A nanobody against a DUF2004 domain-containing protein

An aspartate on a target helix stands out at this site, forming salt bridges with arginines of the starting nanobody. The target is a DUF2004 domain-containing protein from the Terrabacteria group, and the sequence may be a single domain of it. All structures and outcomes here are computed predictions, with no affinity measurements behind them.

Target sequence: MSLLNECIEALGDNANVLSNSDTELIFSAFEDAFPITKWARIDWDKIDEKIKFDSSSDILSYLRDRFSPEDLDKHFYILWDNASLPTIKVKLEQILNAIDDVTAVSFDTWIFSPELGYVIEFYHEGEITIGIVSNSM

Starting nanobody: QVQLQESGGGLVQAGGSLRLSCTTSGFTSGIIILSWFRQAPGEEREFVGRIMVGINIIRYADSVKGRFTISRDNAKNTFYLQMNSLKTEDTAVYYCAAVSYSYVGAYWGQGTQVTVSS

Here is the predicted structure of the unmutated complex.
Amino acid sequence: MSLLNECIEALGDNANVLSNSDTELIFSAFEDAFPITKWARIDWDKIDEKIKFDSSSDILSYLRDRFSPEDLDKHFYILWDNASLPTIKVKLEQILNAIDDVTAVSFDTWIFSPELGYVIEFYHEGEITIGIVSNSM
Amino acid sequence: QVQLQESGGGLVQAGGSLRLSCTTSGFTSGIIILSWFRQAPGEEREFVGRIMVGINIIRYADSVKGRFTISRDNAKNTFYLQMNSLKTEDTAVYYCAAVSYSYVGAYWGQGTQVTVSS
Repeated sequence: MSLLNECIEALGDNANVLSNSDTELIFSAFEDAFPITKWARIDWDKIDEKIKFDSSSDILSYLRDRFSPEDLDKHFYILWDNASLPTIKVKLEQILNAIDDVTAVSFDTWIFSPELGYVIEFYHEGEITIGIVSNSM
Repeated sequence: QVQLQESGGGLVQAGGSLRLSCTTSGFTSGIIILSWFRQAPGEEREFVGRIMVGINIIRYADSVKGRFTISRDNAKNTFYLQMNSLKTEDTAVYYCAAVSYSYVGAYWGQGTQVTVSS
């Protein structure tokens, strides 16, 4: 059983695994909103609104306090730093409930919403960062 | 039920302009991302430009920056690609692709031919 398959099982019902072409489209949109450095990490110097966290429990508490039930039902995209892995479209609440399985799949994980201009980066050295972009800023 | 229809293609002389339209229907939750691609004979499909609708971030391929502009008319459920200063290299079939909240993957139109003569 691959780590990807374990993640899909942990995410539960309606975790939608995207095709290669759709994965490429979403990853390209992610890079447009959150530029990636040559070291495969978001170029945080270009992001004005960002919040850093030391642990998954801290960020989970923050997100559950900040997001309404309606927001938790919105679909986010799980992106990994490995080009052979697909993107998964699934509700934010399901991602948060399975976060350990989601972040275990590869070295780096991004949880991205093009609708909200929102990203959570789980970097392999332990840094967790929320980024928010908006054209109105 | 969901449909994307490109239109506005045709034959134009180099230096001319065309405006392509992508009319969308059947998207109950709205469109999050609208992308334009093009494909010339014998070549792979090439990114042209994209708008992330909710956050209004627009990006263009380097080959078209300054010449092409993406816009939209929400009342007509239509996105546009304004193509100015056309070159023979712009000859291709142009496609729009849309991602919505409600649907798993992107939906693609049938394409519209743009031919730029010297």

Numbering is sequential along each chain and follows no antibody scheme. Every change is in the binder, and each mutant is built on and compared with the running best, initially the starting design.

1. The change p.Ile55Val shortens a CDR2 residue that rests against target Gly117 and shares a backbone hydrogen bond with target Asn135. The modelled interface holds level, and the change is not kept. Valine preserves the backbone bond but loses Gly117, while binder Met52 trades target Asp32 for Phe112 and Pro114. The extra carbon of isoleucine seems dispensable.

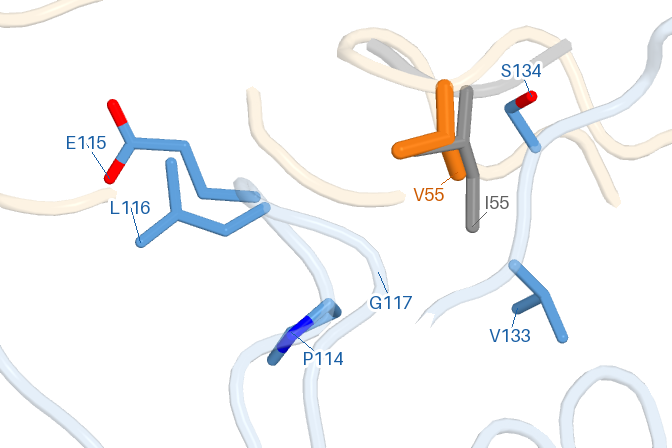
The change p.Ile55Val near target Pro114, Gly117 and Val133, with the old side chain gray, the new one orange and target residues blue. Here and below, any dashes link polar atoms that lie close in one sampled model; the description keeps to bonds found in a majority of the models.

2. This mutant combines p.Ile57Arg in CDR2, where isoleucine touches target Ala33, with p.Val104Ile in CDR3, where valine touches target Asn16. The pair is expected to reduce affinity and is dropped. Arg57 hydrogen-bonds to the backbone of target Asp32 and Ala33, Ile104 retains Asn16, and binder Ile55 loses target Gly117. The polar bonds may not repay the lost nonpolar packing, though neither change is tested alone.

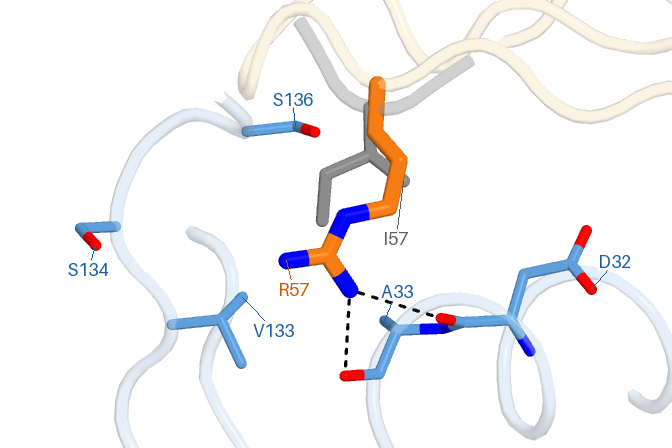
The change p.Ile57Arg beside target Asp32, Ala33 and Val133.

3. Here p.Ile32Pro, p.Met52Gly, p.Ile57Val and p.Tyr103Asn come together. Binder Ile32 in CDR1 contacts target Pro114 and Glu115, Met52 lies over target Ala29, Asp32 and Ala33, Ile57 meets Ala33, and the Tyr103 backbone bonds to target Lys89. The modelled interface deteriorates sharply, and the mutant is discarded. It cannot be placed reliably on the target. Trimming several nonpolar side chains while altering loop flexibility with proline and glycine could explain this, but the blame cannot be divided.

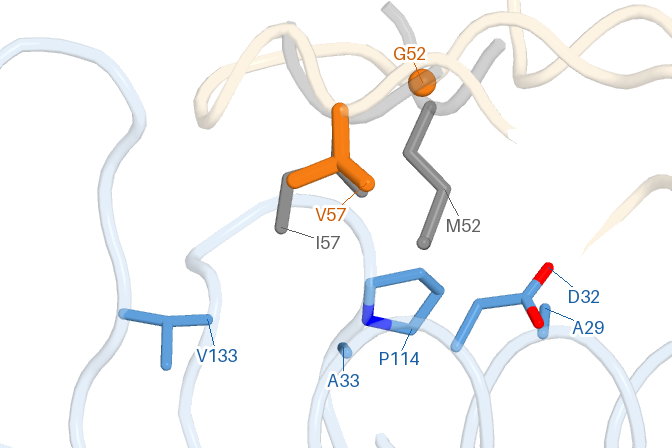
The changes p.Met52Gly and p.Ile57Val, overlaid on the earlier pose, near target Ala29, Asp32 and Ala33.

4. With p.Arg50His, the residue replaced is a CDR2 arginine that salt-bridges to target Asp32, hydrogen-bonds to Ser28 and lies along Ser28 and Ala29. The change is computed to be strongly unfavorable, so arginine stays. Histidine touches Ala29 and Asp32 and hydrogen-bonds to the latter, but the salt bridge and the Ser28 contacts disappear. A shorter, mostly neutral side chain apparently cannot replace arginine's reach and charge.

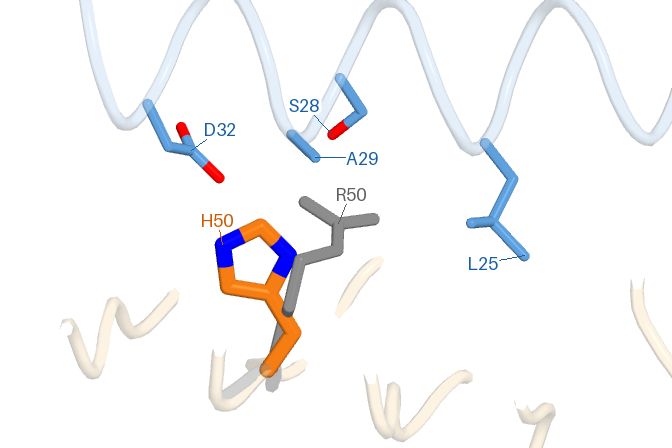
The change p.Arg50His facing target Ser28, Ala29 and Asp32.

5. In CDR3, p.Val104Tyr and p.Ala106Asn enlarge a valine touching target Asn16 and an alanine whose backbone bonds to target Asp22. Predicted affinity falls steeply, and neither is retained. Asn106 contacts and hydrogen-bonds to Asp22, but Tyr104 only grazes Asn16. Binder Phe37 gains target Leu25, while binder Ile57 loses target Ala33 and binder Tyr101 loses target Asp73 and Lys74. Such scattered effects suggest that the added bulk shifts how the nanobody sits.

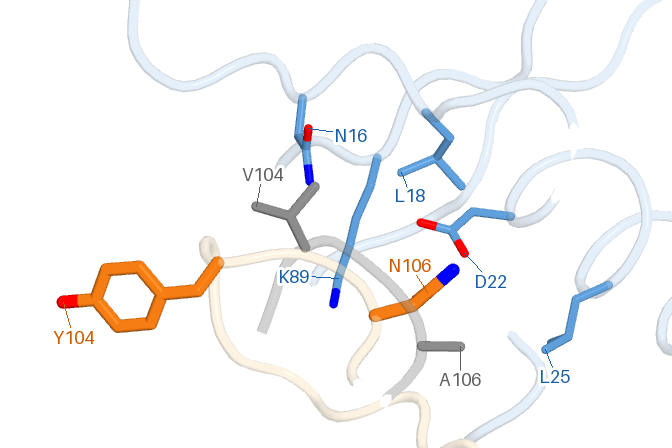
The changes p.Val104Tyr and p.Ala106Asn near target Asn16, Asp22 and Leu25.

6. The change p.Ile55Ser puts a small polar residue where isoleucine meets target Gly117 and bonds through its backbone to target Asn135. It is expected to reduce affinity greatly and is set aside. No dependable bound arrangement emerges. Since valine is tolerated here, the position probably needs a branched, nonpolar side chain, either for packing or to shape the loop.

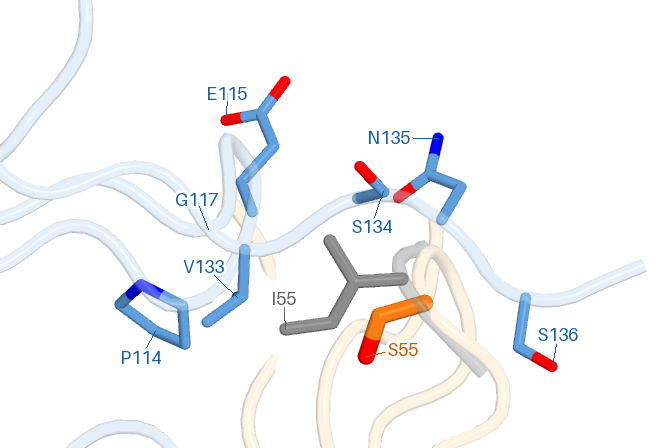
The change p.Ile55Ser with target Gly117, Val133 and Asn135.

7. Next, p.Tyr101Thr replaces a CDR3 tyrosine that leans on target Lys74 and His75, hydrogen-bonds to His75 and the Asp73 backbone, and bonds through its own backbone to target Lys89. The modelled interface improves, and this mutant becomes the running best. Threonine keeps only the Lys89 bond, while binder Ile57 gains target Val133. The contacts do not readily explain the gain; perhaps the smaller, branched residue lets the loop settle more comfortably.

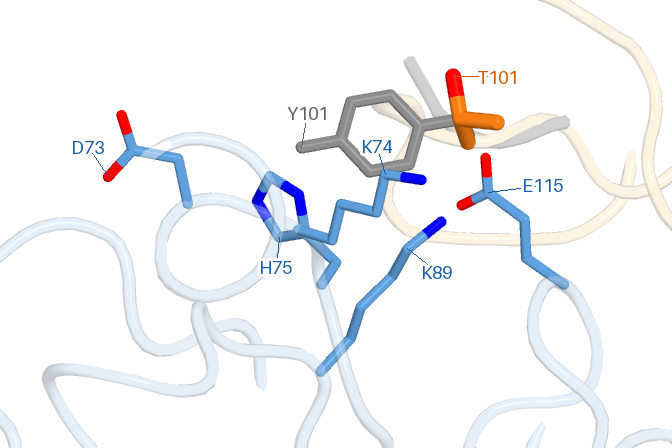
The change p.Tyr101Thr beside target Asp73, Lys74, His75 and Lys89.

8. The change p.Ile55Val returns in the Thr101 background, where the isoleucine touches target Gly117. Expected affinity is essentially unchanged, and isoleucine remains. Valine merely brushes the target's Pro114 to Gly117 stretch, Val133 and Asn135. Again, branched nonpolar character seems to matter more than close contact with Gly117.

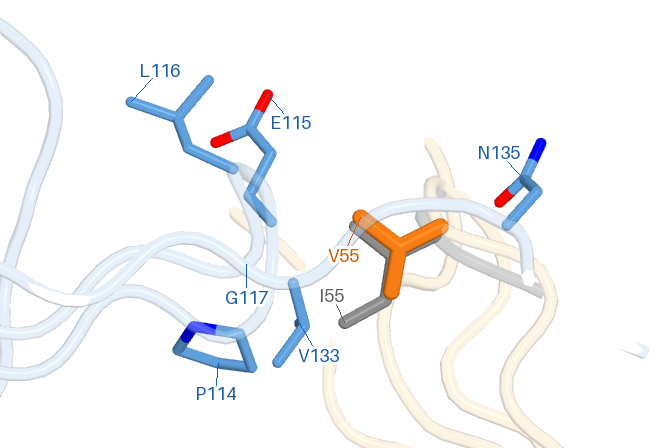
The change p.Ile55Val among target Pro114, Glu115, Gly117 and Asn135.

9. In CDR1, p.Ile32Arg and p.Ile33Val alter isoleucines that contact target Glu115 and Pro114, respectively. Together they are computed to be highly unfavorable and are not adopted. The model finds no convincing placement, so there is no evidence that arginine pairs with Glu115. This target loop may prefer nonpolar cover, although either change could be responsible.

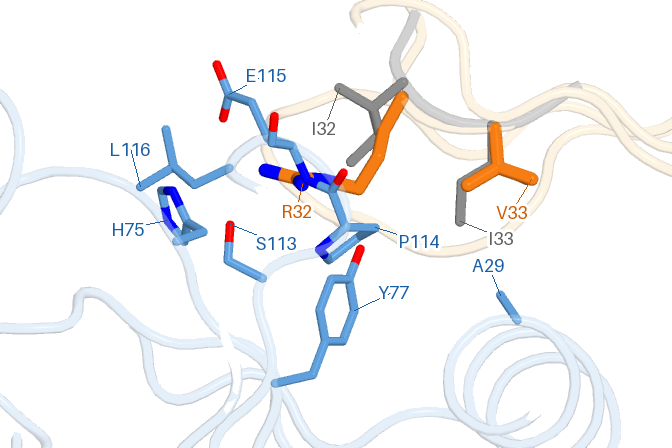
The changes p.Ile32Arg and p.Ile33Val, overlaid on the earlier pose, near target Pro114 and Glu115.

10. The change p.Val99Ala trims a CDR3 valine that sits against target Ile26. The modelled interface deteriorates markedly, leaving the running best in place. Alanine hardly reaches target Leu25, Ile26 or Tyr77, and a new contact between binder Thr101 and target Glu115 does not compensate. A methyl group likely leaves this hydrophobic patch underfilled.

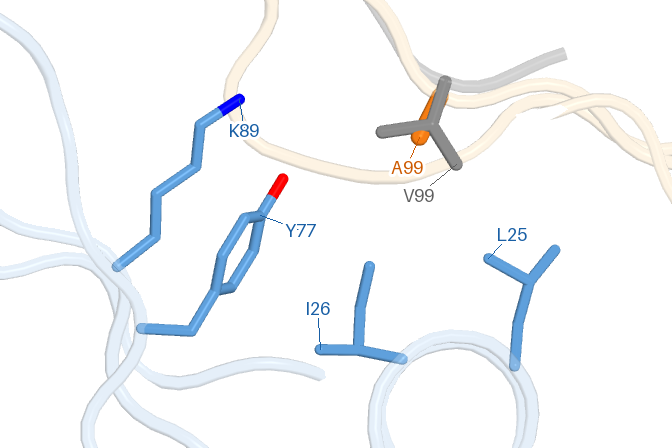
The change p.Val99Ala opposite target Leu25, Ile26 and Tyr77.

11. At the same position, p.Val99Ile adds a carbon to the valine touching target Ile26. This is expected to enhance affinity, and Ile99 joins Thr101 in the running best. Isoleucine keeps Ile26 and extends to target Leu25. The progression from alanine through valine to isoleucine suggests that fuller nonpolar packing pays off here.

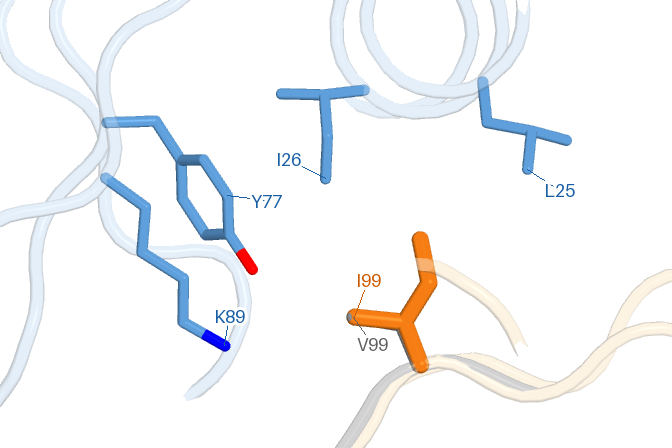
The change p.Val99Ile opposite target Leu25, Ile26 and Tyr77.

12. The change p.Gly105Ser gives a side chain to a CDR3 glycine at the fringe of target Asp22. It is computed to be neutral and is not carried forward. Serine stays just as peripheral, so its hydroxyl presumably finds little to do.

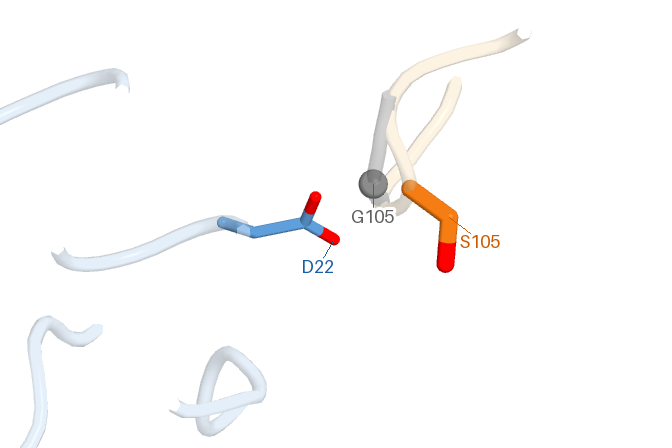
The change p.Gly105Ser near target Asp22.

13. In CDR2, p.Gly54Asn replaces a glycine that skims target Glu115, and p.Arg59Ser replaces an arginine that contacts and salt-bridges to target Asp32. The combination is computed to be favorable, and both enter the running best. Asn54 now lies against Glu115, while Ser59 touches and hydrogen-bonds to Asp32. With binder Arg50 already supplying a positive charge, a small hydrogen-bond donor may suffice at 59, but the gain cannot be assigned to either change alone.

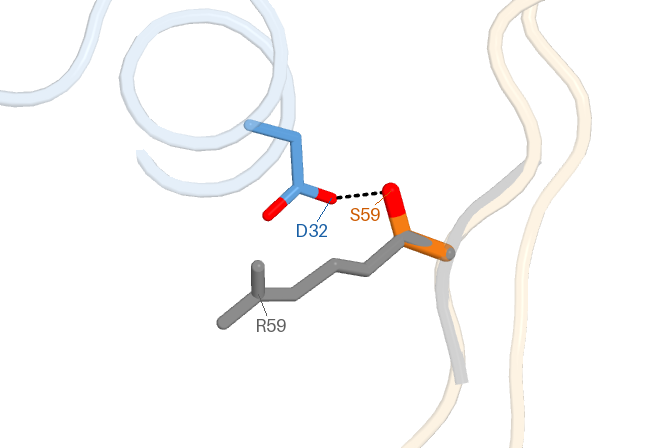
The change p.Arg59Ser beside target Asp32.

14. Now p.Met52Gly is made by itself, removing the side chain over target Ala29, Asp32 and Ala33. The modelled interface deteriorates, and methionine is retained. Glycine makes no lasting target contact. Binder Ile33 gains target Ala29, binder Ile57 gains target Asp32, and binder Asn54 bonds to the target Glu115 backbone. However, binder Arg50 loses its hydrogen bond to target Ser28, and binder Ile55 and Ser59 lose their packing against target Gly117 and Asp32. The side chain probably both covers the helix and positions its neighbors.

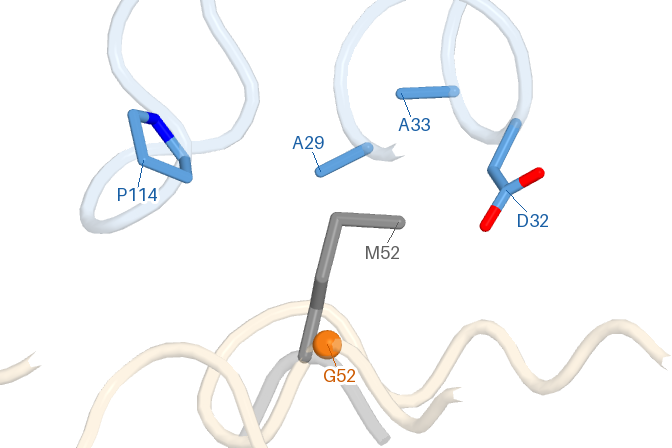
The change p.Met52Gly facing target Ala29, Asp32 and Ala33.

15. The change p.Gly105Ser is repeated with binder Asn54 and Ser59 present, the glycine still only skirting target Asp22. Predicted affinity stays about the same, and so glycine remains. Serine again scarcely meets Asp22, suggesting that the hydroxyl adds little in either background.

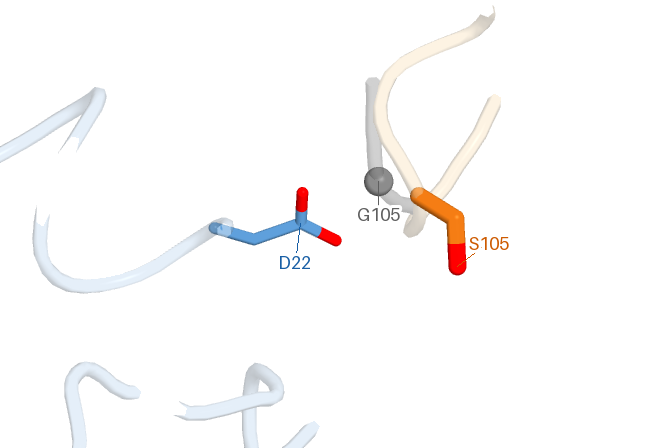
The change p.Gly105Ser alongside target Asp22.

16. This mutant carries p.Gly30Ser, p.Met52Leu, p.Ser102Asp and p.Tyr103Ser. Binder Gly30 and Ser102 have no persistent target contacts, Met52 covers target Ala29, Asp32 and Ala33, and the Tyr103 backbone bonds to target Lys89. The modelled interface improves, and all four changes are kept. Ser30 stays clear of the target, Leu52 retains Ala29, Ser103 preserves the backbone bond, and Asp102 just reaches Lys89. Leucine may supply the bulk that glycine lacks, and aspartate may attract the lysine, but no salt bridge appears there and no single change can take the credit.

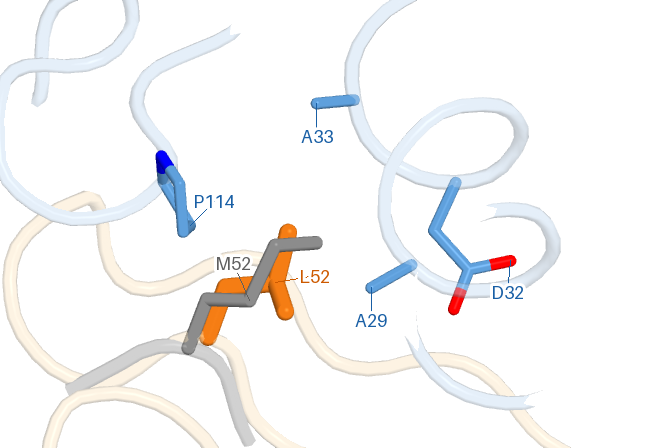
The change p.Met52Leu facing target Ala29, Asp32 and Ala33.

Mutant 16 is the overall best, with a confidently modelled interface that is predicted to be far better than the starting one. It carries p.Gly30Ser, p.Met52Leu, p.Gly54Asn, p.Arg59Ser, p.Val99Ile, p.Tyr101Thr, p.Ser102Asp and p.Tyr103Ser.

Final nanobody: QVQLQESGGGLVQAGGSLRLSCTTSGFTSSIIILSWFRQAPGEEREFVGRILVNINIISYADSVKGRFTISRDNAKNTFYLQMNSLKTEDTAVYYCAAISTDSVGAYWGQGTQVTVSS

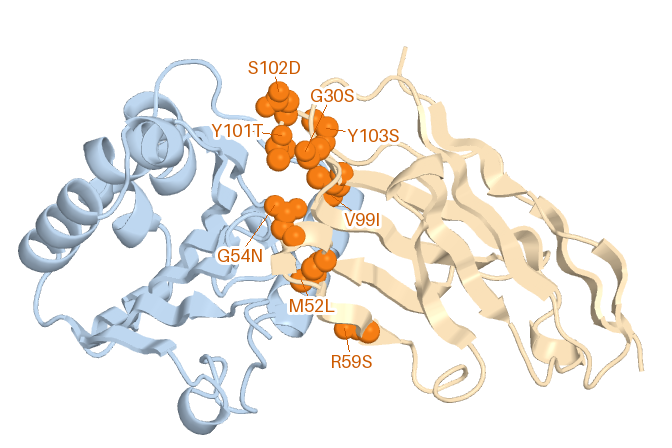
The whole final complex, with the target pale blue, the binder pale orange and side chains that differ from the start as orange spheres.

Along the target helix, the predictions favor a long, positively charged arginine at binder position 50, reaching target Ser28 and Asp32, while serine can serve at 59. They also favor nonpolar bulk: isoleucine at binder 99 against target Ile26, and leucine or methionine at 52 over target Ala29. Binder Phe37 and Ile57 extend this cover to target Leu25 and Ala33.

At the target's Pro114 to Gly117 stretch, the favored designs keep isoleucines at binder 32 and 33, accommodate asparagine at 54, and have a branched nonpolar residue at 55. CDR3 works largely through its backbone, with binder 100, 101 and 103 bonding to target Lys89 and 106 to target Asp22. Threonine is preferred to tyrosine at 101, and serine suffices at 103.

The predictions argue against histidine at binder 50, glycine at 52, serine at 55 and alanine at 99. Proline or arginine at 32, arginine at 57 and added bulk at 104 and 106 also deserve caution, although these appear only in combined mutants.